# Fitting a minibinder to a tail assembly protein

How can a small protein grip a helical surface where charged side chains lie among oily and aromatic ones? Covering the oily parts is favorable, but any charge stripped of water needs a partner. That is the problem posed by this target, a tail assembly protein G domain-containing protein from Vibrionaceae.

Target: MPYLKTETIYLGKTPFVLSEYTAHDRILDMEYALKRGDAPKIDPDAPHEERVDNAVERENYHLELMAHSLALSLLHCKENNFPTRNIDAIQSDIRQNWPNNAINLAFQILRELNKPMTIDQLKTPPSEPEEPITLEKS

Starting 68-residue minibinder: SEERRREFRRMAEEFRREADRAERALASGGVIEPAYIALLRSAASKADVLGDEDLDEEEFERGAKSLL

Folding the sequences together gives this model.
């Protein structure tokens, strides 16, 4: 996208271009989270075993949300190689096929891309593009 | 040990406070991914669980690195 900051990352030899959110992406992300509902709750005084089970459920919950956030970003670049190019399909492909460490690192990069700009940054063109980042390190 | 357990409980509280700050920022129009808030709350839950476990030093360090 000509208006969006981007970073290229690599899973093995396969490149993926992440972009910062558009204003619409922000709304879609919020709408998804609202429809998904709250994370599973548990009484903090519940038995340890139940709190462990709940922590696992919460892990799955946040991974679903991270994959959706990544899908919103990845859809902007038509060169990104996914079998089906819609948000739900990309989210599922990430959840099914990306290593957990790659999802976490890609999400950290997305968060950096989404950091707010200052007025001075809006007035000053960026000096040079970002270098590609390889994610297969843990 | 009791010190390691207290450390995880302090981490859990800090993750919850940061999640609350992020939630307020999102409500105020900031670009905050709801997944980030969920990640912090998941980290808090994991820290609470680890705070009840009897961990040696290596297990403690591994657990702390796995929170996020």
């Amino acid at each position: 996208m000509p208006y969006l900051k981007t970073e290229t990352i690599y899973l093995g030899k396969t490149p993926f271009v992440l972009s910062e959110y558009t204003a619409h992406d922000r709304i879609l992300d919020m709408e998804y989270a609202l429809k998904r509902g709250d994370a599973p709750k548990i009484d903090p005084d519940a038995p340890h075993e139940e709190r462990v089970d709940n922590a696992v459920e919460r892990e799955n919950y946040h991974l679903e949300l991270m994959a959706h956030s990544l899908a919103l970003s990845l859809l902007h670049c038509k060169e990104n190689n996914f079998p089906t190019r819609n948000i739900d399909a990309i989210q599922s492909d990430i959840r099914q096929n990306w290593p957990n460490n790659a999802i976490n690192l890609a999400f950290q990069i997305l968060r950096e891309l989404n950091k707010p700009m200052t007025i001075d940054q809006l007035k000053t063109p960026p000096s040079e593009p970002e270098e590609p980042i390889t994610l297969e390190k843990s | 040990s009791e010190e390691r357990r207290r450390e995880f409980r302090r981490m859990a509280e800090e993750f919850r406070r940061e999640a609350d700050r992020a939630e307020r920022a999102l409500a105020s129009g900031g670009v905050i991914e709801p997944a980030y808030i969920a990640l912090l709350r998941s980290a808090a839950s994991k820290a609470d669980v680890l705070g009840d476990e009897d961990l040696d030093e290596e297990e403690f360090e591994r657990g702390a690195k796995s929170l996020l």

All structures and outcomes here are computed predictions, unverified by measurement. Each mutant is made from, and compared with, the current lead, meaning the best binder so far.

## 1. S66Q

S66, in the binder's helix 3, has no stable target contact. What does S66Q do?

It is predicted to strengthen binding and becomes the current lead. Q66 finds no steady partner either. Binder P34 and S45 gain contacts with target M30 and A55, respectively, but the connection is unclear.

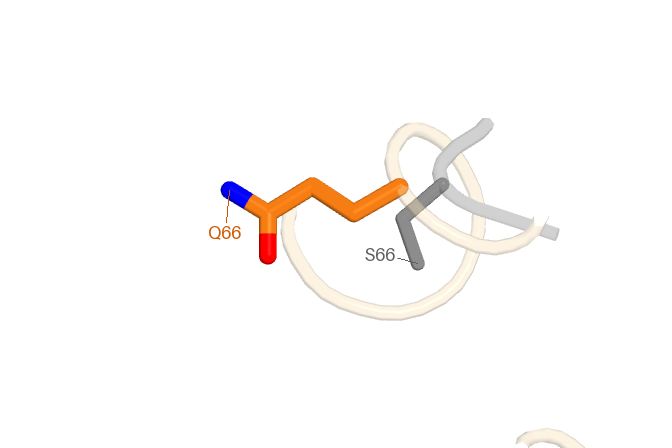
S66Q, with the old side chain gray and the new orange; target residues, blue in other close-ups, are too distant to appear. Throughout, dashed lines are the polar contacts of just the one model drawn; some don't hold up in repeat predictions, and the text doesn't count them.

## 2. E33M+Y36F+K46V

The binder's loop residue E33 pairs with target R111 and hydrogen-bonds to N114. In helix 2, Y36 lies against target F107 and R111, and K46 pairs with target E59. How does E33M+Y36F+K46V fare?

Predicted affinity is much lower. M33 and F36 keep packing there, but the binder shifts. Losing both salt bridges probably contributes.

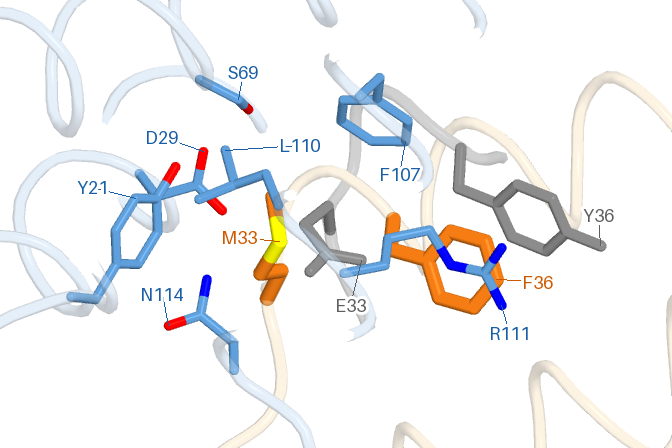
E33M+Y36F beside target F107, R111 and N114.

## 3. L26I+E53W

L26 in helix 1 grazes target R26, while loop residue E53 touches target H48. What follows from L26I+E53W?

The mutant is a far poorer predicted binder. W53 still meets H48, but I26 has no lasting contact, and binder G29 and G30 lose their backbone hydrogen bonds to target R26, possibly loosening their loop.

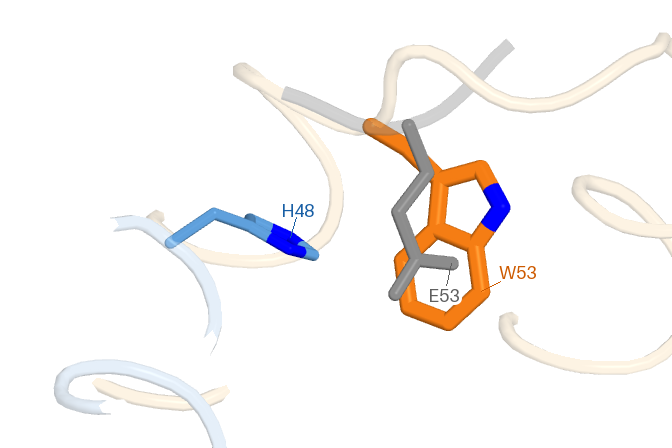
E53W beside target H48.

## 4. V31I+E33R+L68I

Loop residue V31 touches target R26 and N114, E33 pairs with target R111, and terminal L68 brushes target N104. What of V31I+E33R+L68I?

It is expected to hurt greatly, and the binder cannot be placed reliably. Repulsion between R33 and target R111 is plausible, though not isolated here.

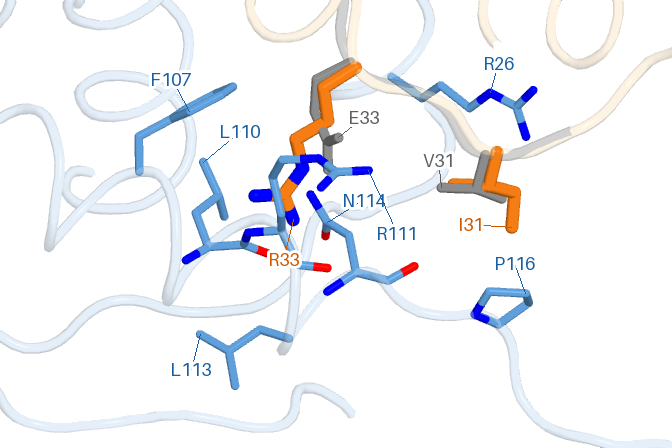
V31I+E33R overlaid on the lead's pose, near target R26, R111 and N114.

## 5. Y36K

Y36 rests its ring against target F107 and R111. What happens with Y36K?

Binding is predicted to weaken sharply, leaving the binder's position uncertain. Lysine probably sacrifices aromatic packing while bringing positive charge near target R111.

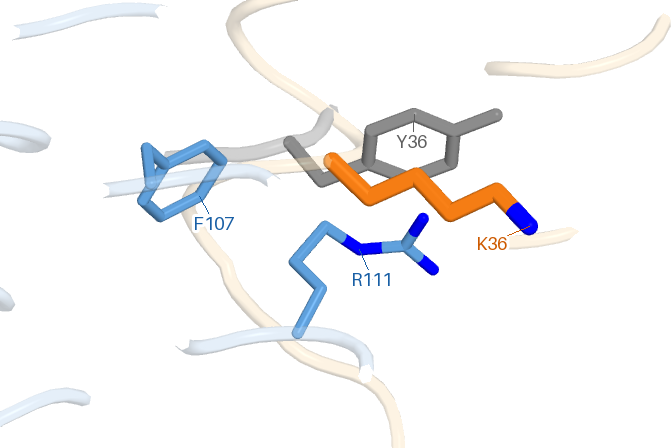
Y36K overlaid on the lead's pose, beside target F107 and R111.

## 6. F15L+V49I

F15 in helix 1 has no steady target partner, while V49 in helix 2 touches target R51 and V52. How does F15L+V49I compare?

Predicted affinity is higher, and both mutations are kept. I49 has the same neighbors and may fill the space better. L15 stays off the interface but could contribute indirectly.

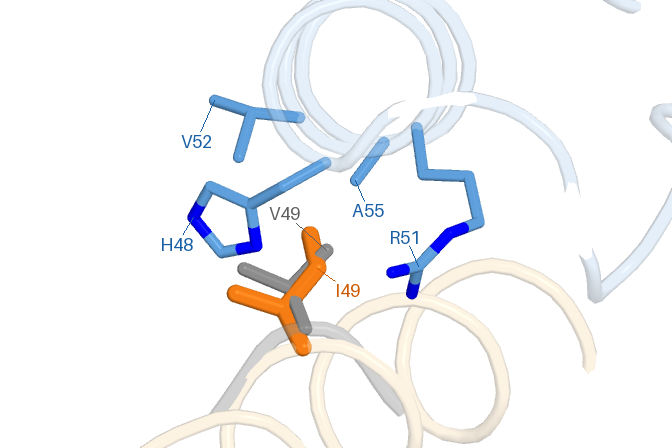
V49I near target H48, R51, V52 and A55.

## 7. Y36F

Y36 still contacts target F107 and R111. What does Y36F do alone?

It is predicted to weaken binding. F36 touches the same residues, so the hydroxyl seems useful in a way the contacts do not explain.

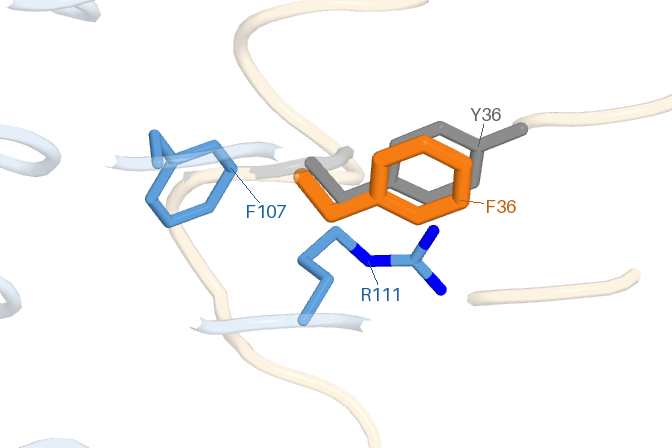
Y36F beside target F107 and R111.

## 8. A38L

A38 in helix 2 sits against target Y61 and H62. What is the effect of A38L?

The mutant is far inferior by the score. The binder moves, and L38 meets target A33 and L65 instead, suggesting that the original niche is too small for leucine.

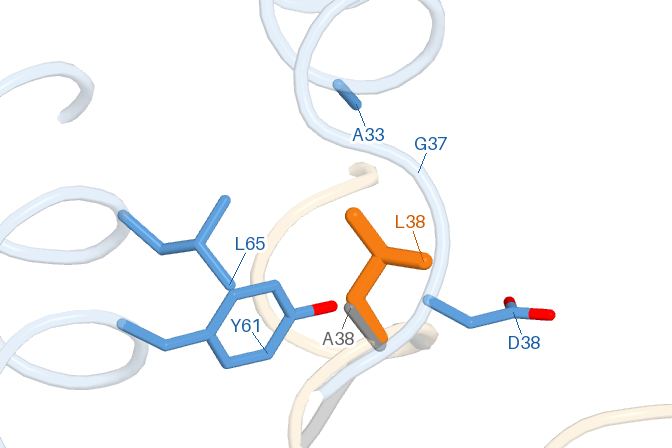
A38L with the old binder overlaid on the new pose, near target A33, Y61 and L65.

## 9. G30A+Y36F+S45D

Loop residue G30 grazes target R26, Y36 meets target F107 and R111, and S45 in helix 2 touches target A55. Where does G30A+Y36F+S45D land?

Predicted affinity is about unchanged, so the current lead stays. A30's backbone hydrogen-bonds to target R26, while D45 touches target I42 and pairs with R58. These gains may offset the cost of Y36F.

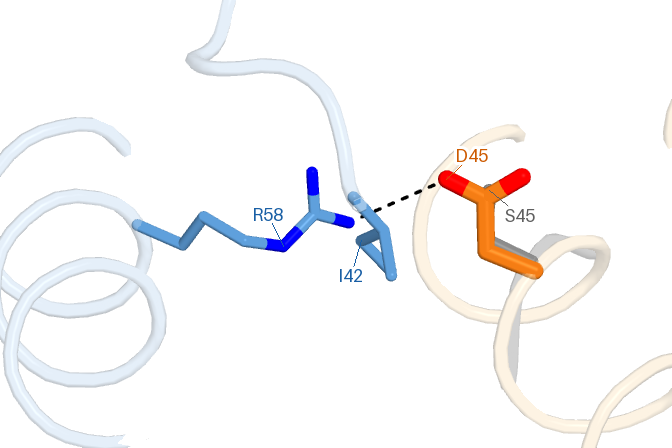
S45D with the old binder overlaid on the new pose, beside target I42 and R58.

## 10. G51A

G51, late in helix 2, makes no stable target contact. What does G51A bring?

It is expected to hurt. A51 also lacks a partner, and contact changes elsewhere offer no clear explanation. Glycine's flexibility may suit the helix end.

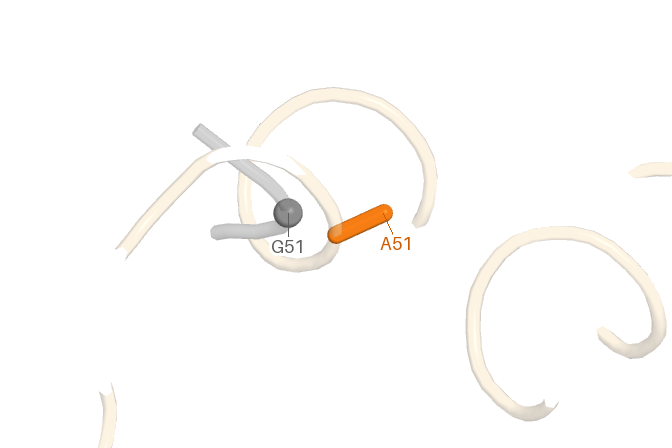
G51A, with no target residue near enough to draw.

## 11. P34Q

P34 opens helix 2 against target D29, M30 and A33. How does P34Q fare?

Predicted affinity is far lower. Q34 holds none of those contacts, and the binder repositions. Proline's rigid ring probably both shapes the helix start and fits the target.

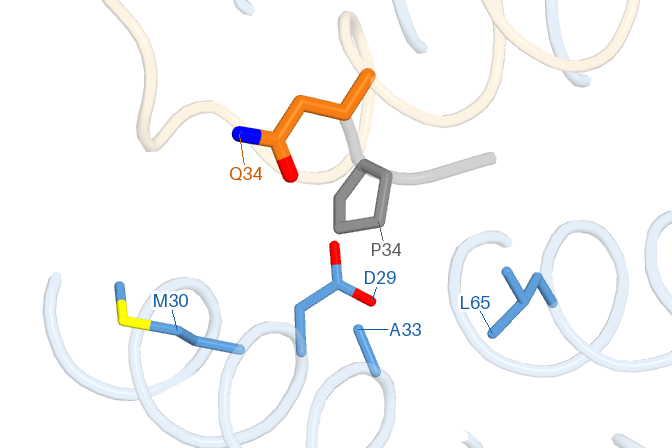
P34Q near target D29, M30 and A33.

## 12. D48G

D48 in helix 2 lightly contacts target R51. What comes of D48G?

It is predicted to weaken binding greatly. G48 loses that contact, and some distant packing disappears. Glycine may destabilize the helix, and charge attraction to R51 may also matter.

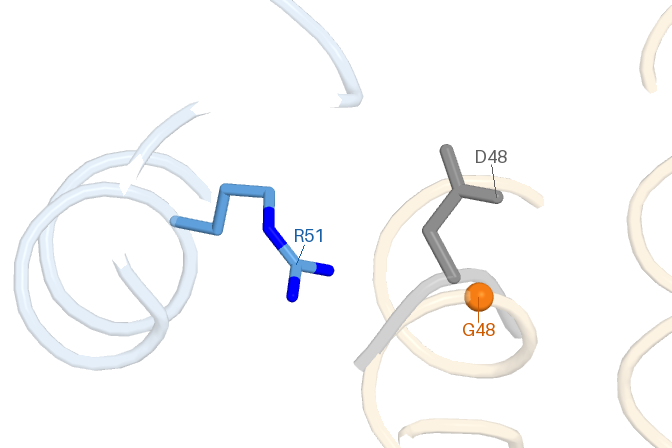
D48G beside target R51.

## 13. V31S+E33Y+S45Y

V31 touches target R26, N114 and P116, E33 pairs with target R111, and S45 meets target A55. What about V31S+E33Y+S45Y?

This is a much poorer predicted binder, with no dependable placement. Removing E33's charge is one suspect, but the mutations cannot be separated.

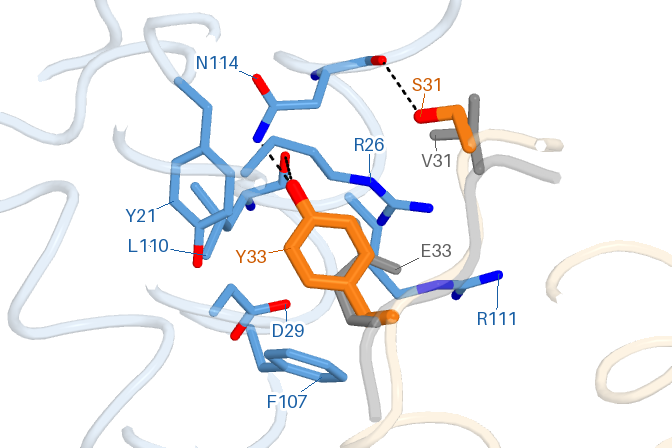
V31S+E33Y near target R26, F107, R111 and N114.

## 14. G30A+L39G+S45W

G30 brushes target R26, L39 in helix 2 lies against target H62, and S45 touches target A55. How does G30A+L39G+S45W compare?

It is superior by the score and becomes the current lead. W45 spreads across target I42, P44, R51, N54, A55 and R58, hydrogen-bonding to N54 and the R51 backbone. The backbones of binder L26, G29 and A30 bond to target R26, while G39 only skims target H62. Tryptophan's broad ring likely helps, although it is not tested alone.

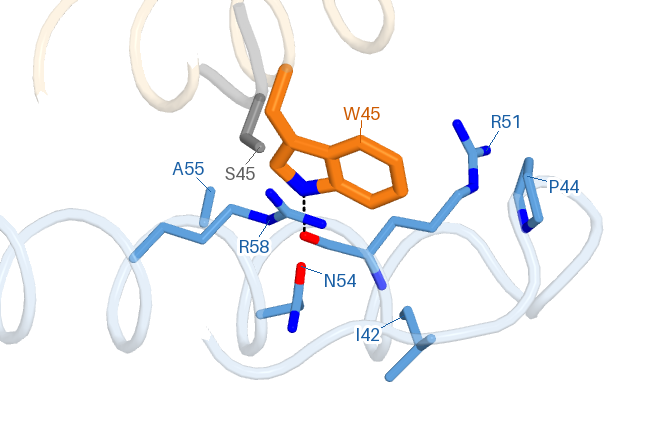
S45W among target I42, P44, R51, N54, A55 and R58.

## 15. G29A+W45Y

Loop residue G29 hydrogen-bonds to target R26, and W45 spans the target's I42–P44 loop and the adjacent helix. What does G29A+W45Y do?

Binding is predicted to weaken markedly. A29 loses the bond, and Y45 retains only target N54, A55 and R58. Either the altered loop or the smaller ring could be responsible.

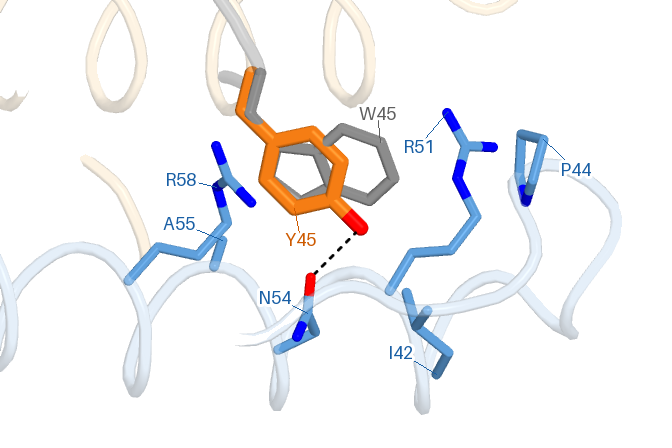
W45Y near target I42, P44, N54 and R58.

## 16. E33R

E33 pairs with target R111, hydrogen-bonds to N114 and touches Y21 and F107. What happens with E33R alone?

Predicted affinity is much lower, and no trustworthy pose emerges. This mutation suffices, probably because attraction to target R111 becomes repulsion.

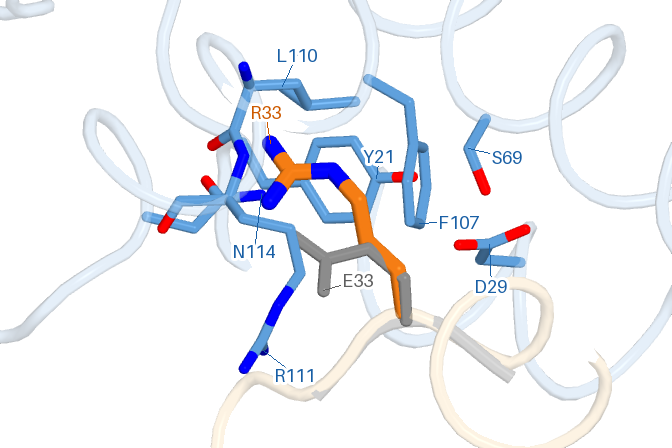
E33R overlaid on the lead's pose, near target Y21, F107, R111 and N114.

## 17. A35M

A35 in helix 2 touches target L65, M66 and F107, and its backbone bonds to target H62. How does A35M fare?

It is expected to hurt badly, and the binder's placement becomes doubtful. Methionine suits oily surroundings but is probably too long here.

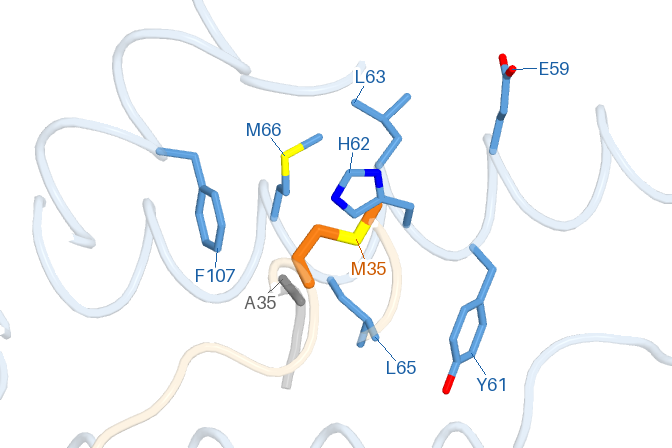
A35M overlaid on the lead's pose, near target H62, L65, M66 and F107.

## 18. P34S+G39V+W45F

P34 meets target D29 and A33, G39 skims target H62, and W45 covers the patch around target N54. What results from P34S+G39V+W45F?

The mutant is a poorer predicted binder. S34 hydrogen-bonds to target D29, V39 grazes target H62 and M66, and F45 keeps only target I42 and R58. Lost packing and hydrogen bonds at position 45 may contribute, as may losing proline.

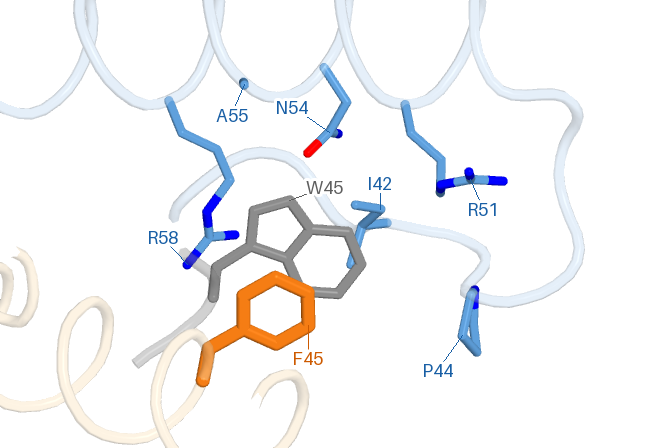
W45F near target I42, N54 and R58.

## What this target wants

The best design is mutant 14, carrying F15L+G30A+L39G+S45W+V49I+S66Q. Its predicted affinity is far higher than the starting design's, and its interface is modelled with confidence.

Final sequence: SEERRREFRRMAEELRREADRAERALASGAVIEPAYIAGLRSAAWKADILGDEDLDEEEFERGAKQLL

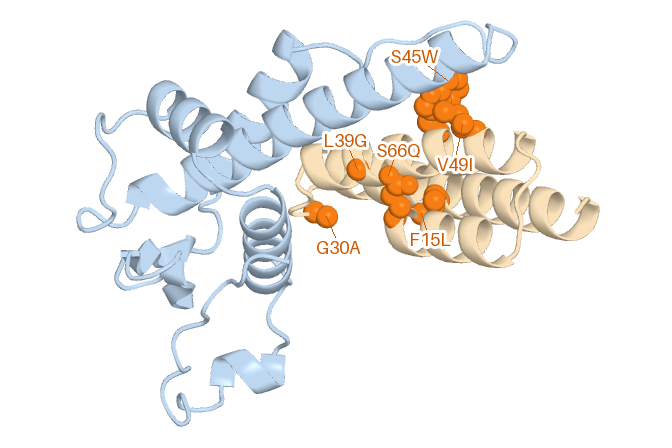
The final complex, with the target pale blue, the binder pale orange and mutated side chains as orange spheres.

The predictions favor a binder that engages through helix 2 and the preceding loop. At one end, they prefer glutamate at 33 facing target R111, proline at 34, tyrosine at 36 against target F107, and a loop backbone that hydrogen-bonds to target R26. Farther along, they favor tryptophan at 45, lysine at 46 opposite target E59, and isoleucine at 49, although that evidence comes from combined mutations.

They also favor keeping small alanines at 35 and 38, aspartate at 48 and glycine at 51. They disfavor positive charge at 33 or 36 and extra bulk where alanine already meets the target.